# Mutating a nanobody against an antibiotic biosynthesis monooxygenase

A protein surface that mixes hydrophobic and charged residues poses a chemical problem. A binder gains by covering the hydrophobic parts, but it pays for any charge that it takes out of water without supplying a partner. The site considered here, a largely helical face of an antibiotic biosynthesis monooxygenase from Actinomycetes, is such a surface.

Target sequence: MDQPFTLVGTARPKPERAEELRQLLLSFVEPTRQEPGCLEYHFHEDRDSPGVFVFYEAWRSEEDLNAHLALPHLRDFWQRRMDYLERDLEIRYLTMHSPYQERDSRVSDGATSSSANLPVSQ

Starting nanobody (VHH) sequence: EVQLVESGGGLVQPGGSLTLSCAASGSTFSIYVMAWYRQAPGKKRELVAGITSRGITFYMDSVKGRFTISRDNAKNSVYLQMNSLRAEDTAVYYCAAFEVDDPLTDYWGQGTLVTVSS

Predicted complex (target, then binder):
Amino acid sequence: MDQPFTLVGTARPKPERAEELRQLLLSFVEPTRQEPGCLEYHFHEDRDSPGVFVFYEAWRSEEDLNAHLALPHLRDFWQRRMDYLERDLEIRYLTMHSPYQERDSRVSDGATSSSANLPVSQ
Amino acid sequence: EVQLVESGGGLVQPGGSLTLSCAASGSTFSIYVMAWYRQAPGKKRELVAGITSRGITFYMDSVKGRFTISRDNAKNSVYLQMNSLRAEDTAVYYCAAFEVDDPLTDYWGQGTLVTVSS
Repeated sequence: MDQPFTLVGTARPKPERAEELRQLLLSFVEPTRQEPGCLEYHFHEDRDSPGVFVFYEAWRSEEDLNAHLALPHLRDFWQRRMDYLERDLEIRYLTMHSPYQERDSRVSDGATSSSANLPVSQ
Repeated sequence: EVQLVESGGGLVQPGGSLTLSCAASGSTFSIYVMAWYRQAPGKKRELVAGITSRGITFYMDSVKGRFTISRDNAKNSVYLQMNSLRAEDTAVYYCAAFEVDDPLTDYWGQGTLVTVSS
């Protein structure tokens, strides 16, 4: 069973376009969460760097992200992104080593992981 | 550079069927996300259907269940089977390709006209 395809993206807007970009990127959240391949889609602002935006995304597969990027509003944004940004998007693709459990619609497939359990710690 | 050529458009009655074809040349076809878009007069170009390099398909709601996208990487071709056609499907249909490693690169065909009319 493949782990989700995950990434963290950072957007650094031109100061004069930051609020415009914030609202545009916020507008992507609800439609993206409705896509069948989207597992998680969260939009953040960096606490220590006001005006720097961060996406955390999880997809069923890389091909589901590719389908997302084919949508007209995403292609339009990507084609014009440098109108908003002082430098290009920084995207870090990740390998998930920890087990993934879907929070709100997870249905057990009947399989139990091995008898080895990690303790919960703080 | 990729060149895309659409074919198969024409006049068809409501309820009828058409198959659109898109032939690609000039680059490695198998790496692209392929899509069909359409544009009716006075309207924005809109996504109809797409298919990723590994075969995940996606459709706009109004065509789901009626249209089927497929690809043949050996023939560098993508197809749109359109069934149960309606007057609102009348548009110029465009083939499009996106590189997997550079989602900002778009290649477009010249379009093929589909007219659904009594």

All structures and outcomes below were predicted by computer, and none was tested experimentally. Residues are numbered sequentially along each chain, not by an antibody scheme.

In the starting model, the binder's CDR2 loop gathered Thr52, Ser53, Arg54 and Ile56 around target Glu63, while binder Phe58 covered target Ala67 and Ala70. CDR3 reached target Leu69, Ala70, Arg75, Trp78 and Gln79. A script chose the mutations, all of them in the binder, and each design was compared with its parent, the best design up to that point.

## Design 1: F58S+P103Y

F58S+P103Y ranked lower than the starting nanobody, which remained the parent. Binder Phe58 had rested on target Ala67 and Ala70, and binder Pro103 on target Leu69 and Trp78. Serine removed a broad hydrophobic face, while tyrosine added bulk to CDR3. No reliable binding pose emerged, and either mutation could have been responsible.

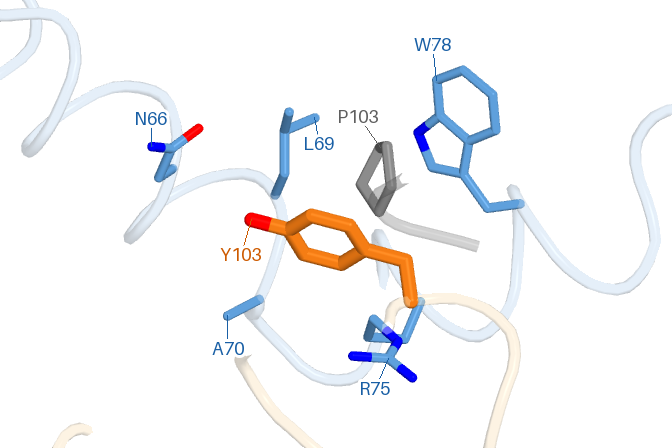
P103Y is shown with the old side chain in gray, the new one in orange, and target Asn66, Leu69, Ala70, Arg75 and Trp78 in blue. The close-ups each come from a single predicted structure, whose polar contacts are dashed; the description keeps to bonds found in a majority of the models.

## Design 2: F58V

With F58V alone, the modelled interface deteriorated. Valine kept this CDR2 position hydrophobic, but the binder's placement became uncertain. Alanines leave a shallow patch on a helix, and a short, branched side chain probably could not cover target Ala67 and Ala70 as the flat ring had.

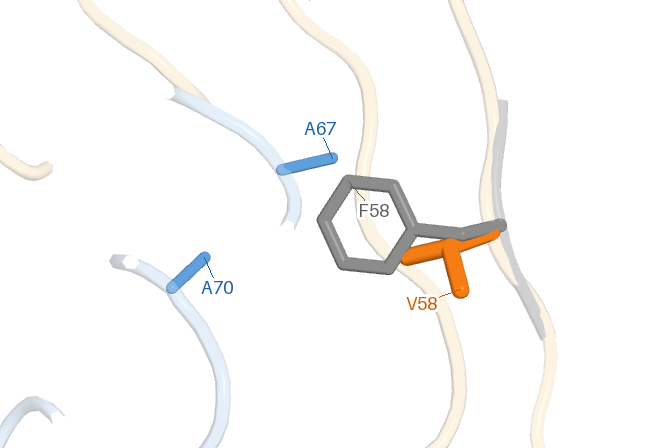
F58V is overlaid beside target Ala67 and Ala70.

## Design 3: L104W

L104W was predicted to destabilize the complex. In the parent, Leu104 of CDR3 lay against target Trp78. Tryptophans can stack on each other, but the prediction gave no dependable geometry for such a pairing. The indole may have been too large for the space that leucine occupied.

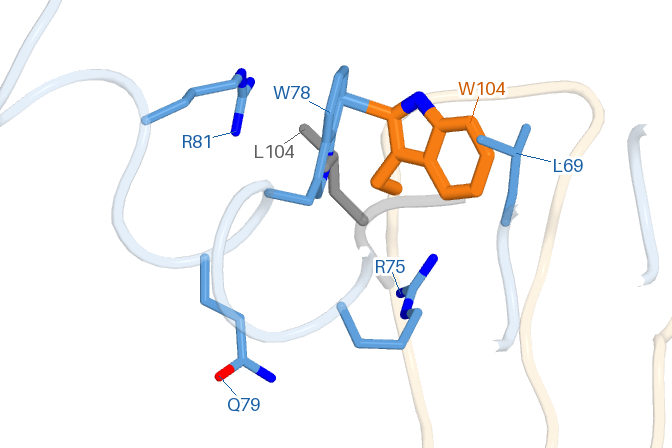
L104W appears with target Leu69, Arg75, Trp78, Gln79 and Arg81.

## Design 4: F98N+V100L

F98N+V100L ranked far lower. In CDR3, Phe98 had pressed against target Ala70 and Arg75, whereas Val100 only grazed target Asn66. The new design could not be placed with confidence. Trading an aromatic ring for a small polar amide seemed the likelier cause, although the larger leucine could also have contributed.

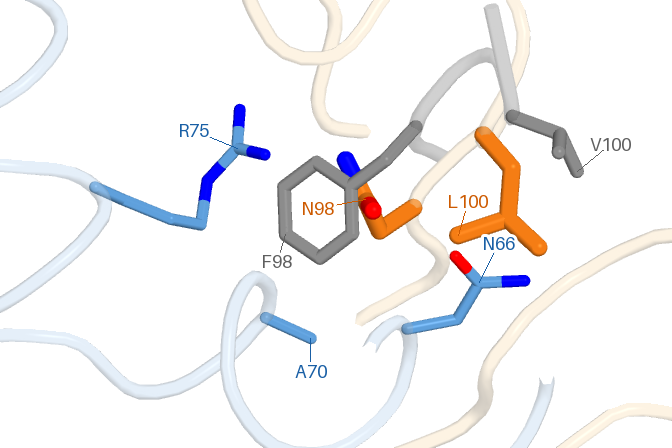
F98N+V100L is shown near target Asn66, Ala70 and Arg75.

## Design 5: I56R

I56R left the ranking about the same, and the parent was kept. Ile56 of CDR2 had leaned on target Glu63. Arginine might have paired with that acid, but it hardly reached it.

The binder also shifted. Its framework residues Tyr37 and Leu47 met target Ala70, and its Phe58 met target Asn66. In exchange, binder Leu47 left target Pro72, and binder Thr52 lost its hydrogen bond and packing with target Glu63. These gains and losses may have cancelled out.

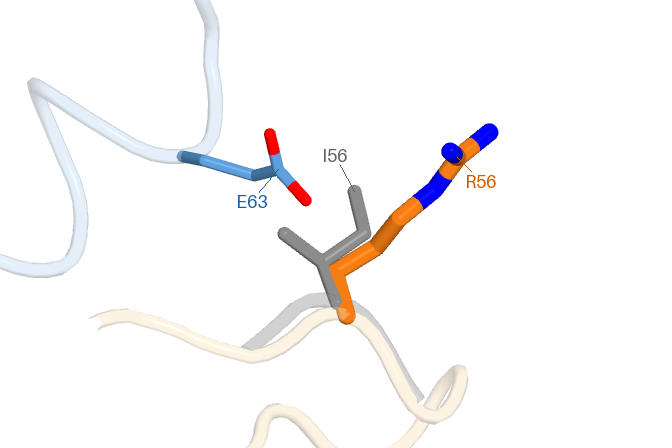
I56R is overlaid next to target Glu63.

## Design 6: F98Y+D106A

The modelled interface deteriorated sharply with F98Y+D106A. Both CDR3 residues had engaged target Arg75, Phe98 by packing and Asp106 through a salt bridge, and the aspartate had also hydrogen-bonded to target Gln79. Alanine removed the charge, while tyrosine added a hydroxyl that might have been awkward to bury. The pose was unresolved, and the two effects could not be separated.

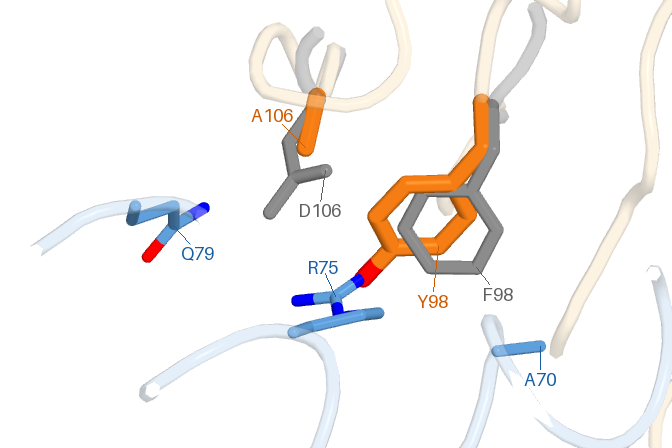
An overlay shows F98Y+D106A with target Ala70, Arg75 and Gln79.

## Design 7: F98E

F98E was predicted to destabilize the complex greatly. An acid near target Arg75 might look attractive, yet no trustworthy pose resulted. Binder Phe98 had offered a nonpolar surface to target Ala70 and Arg75, and binder Asp106 already supplied a countercharge. The position therefore appeared to need hydrophobic coverage more than another carboxylate.

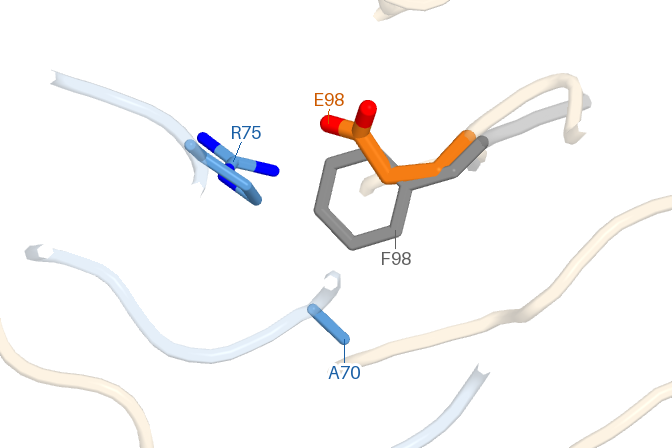
F98E is overlaid beside target Ala70 and Arg75.

## Design 8: F58W+F98D

F58W+F98D ranked far below the parent. Both binder phenylalanines had touched target Ala70, and replacing them left the binding mode undefined. Aspartate probably shared the drawback of glutamate at position 98, so this design could not show whether a larger ring was tolerable at position 58.

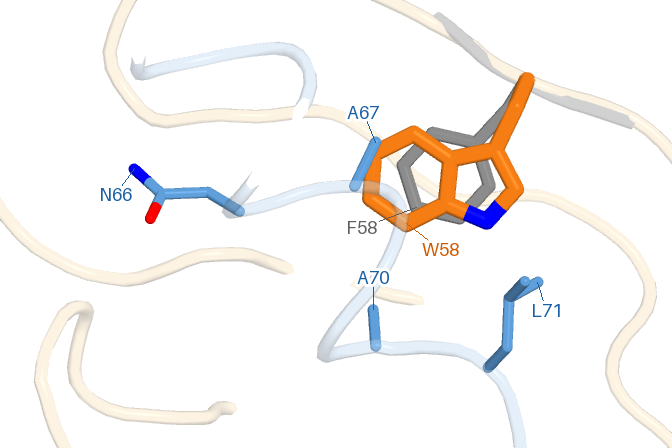
An overlay shows F58W with target Asn66, Ala67, Ala70 and Leu71.

## Design 9: R54P+P103I

With R54P+P103I, the modelled interface deteriorated. Binder Arg54 had met target Glu63 through packing and a backbone hydrogen bond, while binder Pro103 sat against target Leu69 and Trp78. Proline restricts the backbone and lacks an amide hydrogen, so adding one to CDR2 and removing one from CDR3 could have disturbed either loop. Without a reliable pose, the cause stayed open.

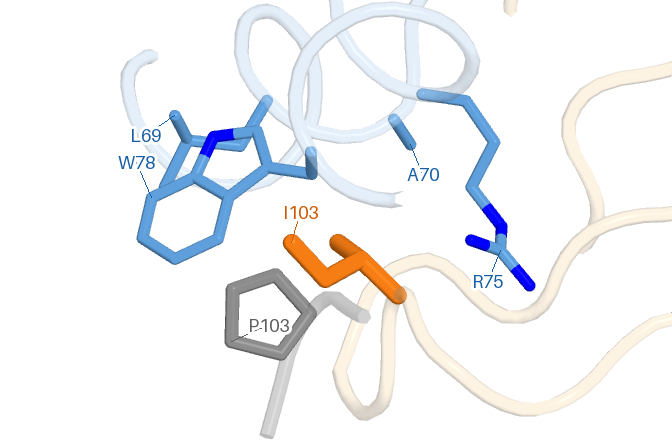
P103I appears with target Leu69, Ala70, Arg75 and Trp78.

## Design 10: D106S

D106S ranked far lower. Serine can form hydrogen bonds, but it is neutral and shorter than aspartate. It could not replace the salt bridge to target Arg75 and may not have reached target Gln79. This single change left the binder without a convincing placement, suggesting that the charge pair was an anchor.

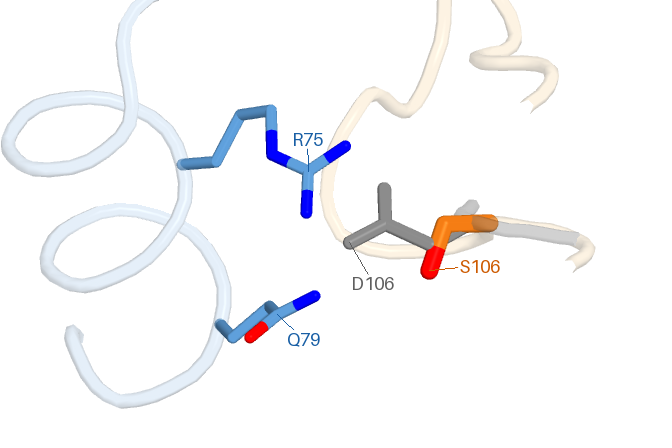
D106S is overlaid near target Arg75 and Gln79.

## Design 11: V33E

V33E was predicted to destabilize the complex, so the starting nanobody was still the parent. Val33 of CDR1 had only brushed target Asn66 and Ala70, and lost contacts explained little. Glutamate may have put an unpaired charge near the interface, but the pose was too uncertain to tell.

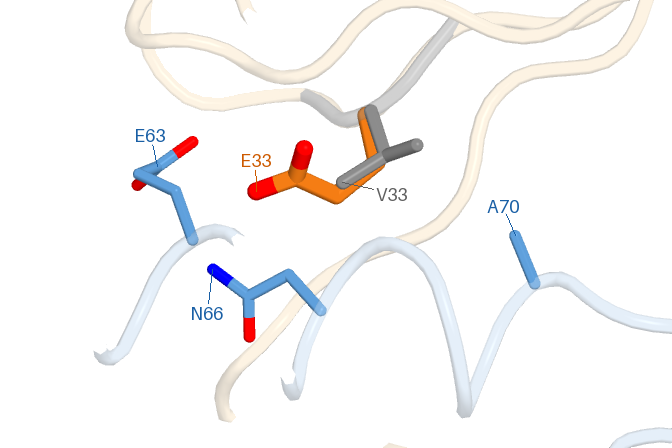
An overlay shows V33E with target Glu63, Asn66 and Ala70.

## Design 12: T52S+I56S

With T52S+I56S, the modelled interface improved, and this design became the parent. Binder Thr52 had hydrogen-bonded to target Glu63 and packed against it, Asn66 and Ala67. Its replacement, Ser52, merely skimmed target Asn66, while binder Ser56 kept the contact that isoleucine had made with target Glu63.

The binder settled differently. Its Leu47 moved from target Pro72 to Ala70, its Phe58 gained target Asn66, and its Arg54 formed a salt bridge with target Glu62. Binder Ser53 gave up its hydrogen bonding to target Glu63. Smaller CDR2 side chains may have allowed a better overall fit, although neither mutation could be credited alone.

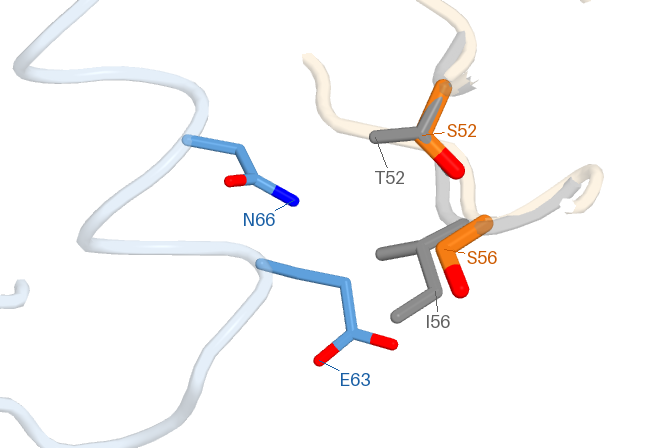
T52S+I56S is overlaid beside target Glu63 and Asn66.

## Design 13: F58L+D101R

F58L+D101R ranked far lower than the new parent. Binder Phe58 had spanned target Asn66, Ala67 and Ala70, and binder Asp101 had made a backbone hydrogen bond with target Arg81. Leucine lacked the flat ring, and arginine risked repelling that target arginine. Either could explain why no clear pose was found.

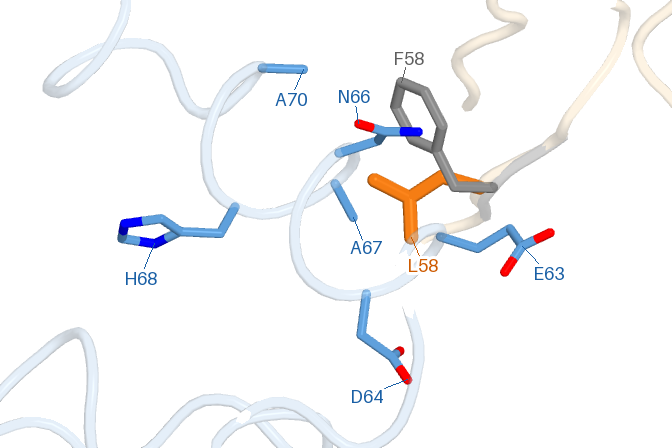
An overlay shows F58L with target Glu63, Asp64, Asn66, Ala67, His68 and Ala70.

## Design 14: P103G

P103G was predicted to stabilize the complex greatly, and it was carried forward with T52S+I56S. In the parent, Pro103 of CDR3 had rested against target Arg81. Glycine made a backbone hydrogen bond with that residue instead, and binder Asp101 gained packing against target Trp78. Glycine allows backbone angles that proline forbids, which probably let the loop adapt to the target.

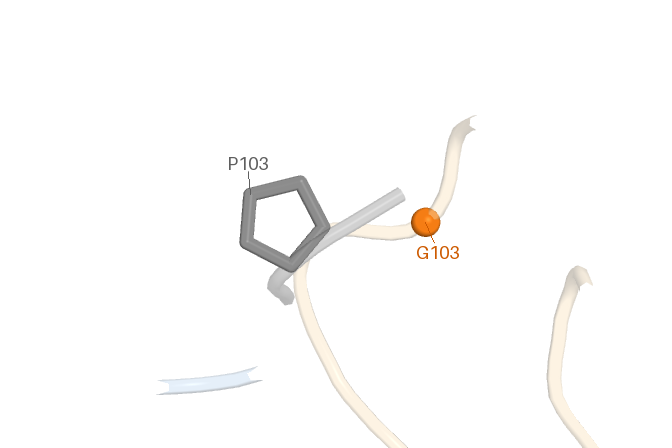
P103G is shown in an overlay, with no target residue close enough to be drawn.

## Design 15: F58Q+D106E

The modelled interface deteriorated severely with F58Q+D106E, and the binder's position became unclear. Glutamine replaced the ring over target Asn66, Ala67 and Ala70 with a flexible polar chain. Glutamate kept the charge that had paired with target Arg75 but moved it farther from the backbone. Because the mutations came together, the effect of that extra length remained unknown.

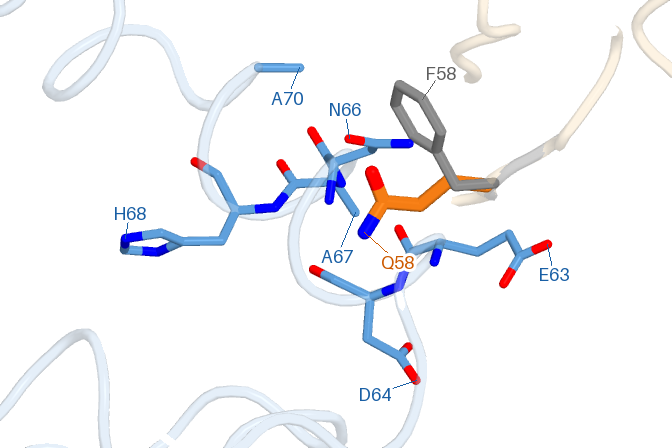
F58Q is overlaid near target Glu63, Asp64, Asn66, Ala67, His68 and Ala70.

## Design 16: D106S

D106S, now made in the T52S+I56S+P103G parent, again ranked far lower and gave no dependable pose. Binder Asp106 had retained its salt bridge to target Arg75, along with packing and a backbone hydrogen bond to target Gln79. The gains elsewhere apparently had not made the carboxylate dispensable.

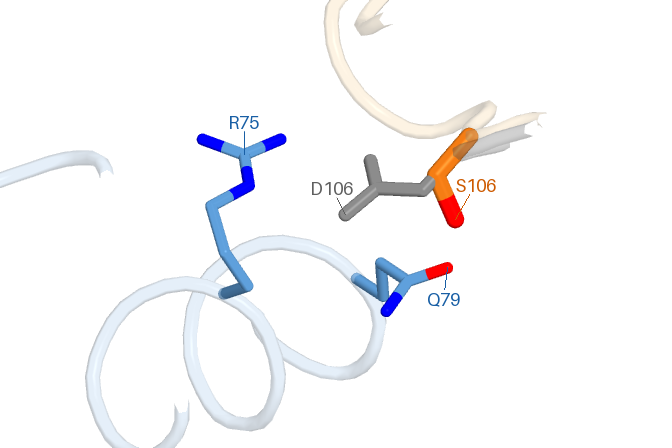
An overlay shows D106S with target Arg75 and Gln79.

## Design 17: V100N

V100N was predicted to destabilize the complex. Val100 of CDR3 had lain against target Leu69. Asparagine instead made a hydrogen bond to target Asn66 and a backbone hydrogen bond to target Trp78, while binder Asp101 lost its packing on that tryptophan. An amide must give up bonds to water to make new ones, so the polar contacts probably did not repay the lost packing.

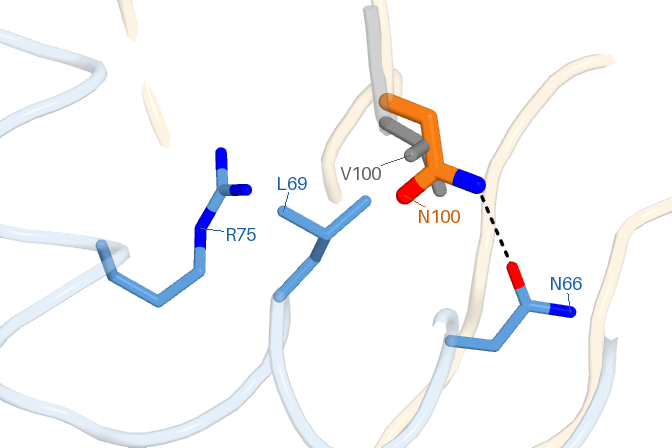
V100N appears with target Asn66, Leu69 and Arg75.

## Design 18: D106T

D106T ranked far below the parent, with no reliable placement on the target. Threonine is close to aspartate in size, but it is branched and uncharged. As with serine, the likeliest explanation was the loss of the salt bridge to target Arg75, perhaps along with the contacts to target Gln79.

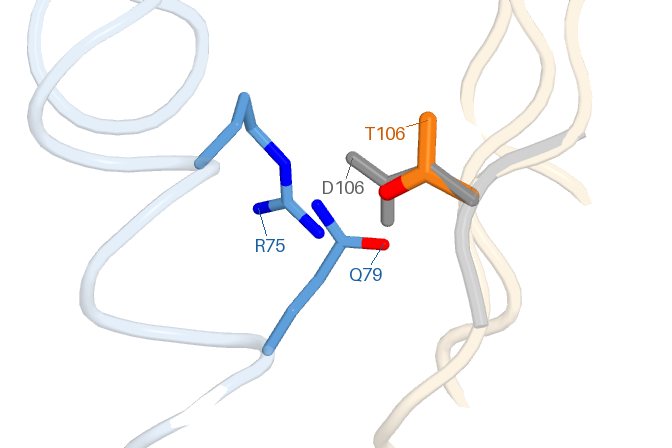
D106T is overlaid beside target Arg75 and Gln79.

## The final design and what the target wants

The best design was T52S+I56S+P103G, which ranked far higher than the starting nanobody. Its interface was predicted with moderate confidence.

Final sequence: EVQLVESGGGLVQPGGSLTLSCAASGSTFSIYVMAWYRQAPGKKRELVAGISSRGSTFYMDSVKGRFTISRDNAKNSVYLQMNSLRAEDTAVYYCAAFEVDDGLTDYWGQGTLVTVSS

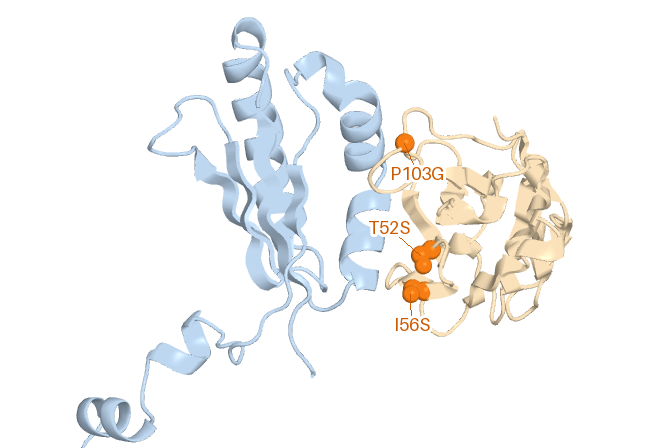
The whole final complex is shown with the target in pale blue, the binder in pale orange, and the side chains that differ from the start as orange spheres.

The predictions favored a binder that surrounded target Ala70 with aromatic and hydrophobic side chains. Binder Phe58 covered target Asn66, Ala67 and Ala70, and binder Phe98 lay against target Ala70 and Arg75. The framework also took part: its Leu47 contacted target Ala67, Ala70 and Leu71, and its Tyr37 hydrogen-bonded to the backbone of target Ala70 while touching Pro72. In CDR3, the models preferred an aspartate at 106 for target Arg75 and Gln79, and a compact hydrophobic valine at 100 for target Leu69.

Around these anchors, the predictions favored small residues. The serine pair at binder positions 52 and 56 suited the region near target Glu63, to which Ser56 hydrogen-bonded in the final model. Glycine at 103 accompanied backbone bonding to target Arg81 and the packing of binder Asp101 on target Trp78.

The predictions argued most clearly against a neutral residue at binder position 106, an acid at 98 or 33, valine in place of the ring at 58, tryptophan at 104, and trading the packing at 100 for hydrogen bonds. Conservative mutations such as F58W, F98Y and D106E appeared only in pairs that ranked far lower, so their individual effects remained unsettled.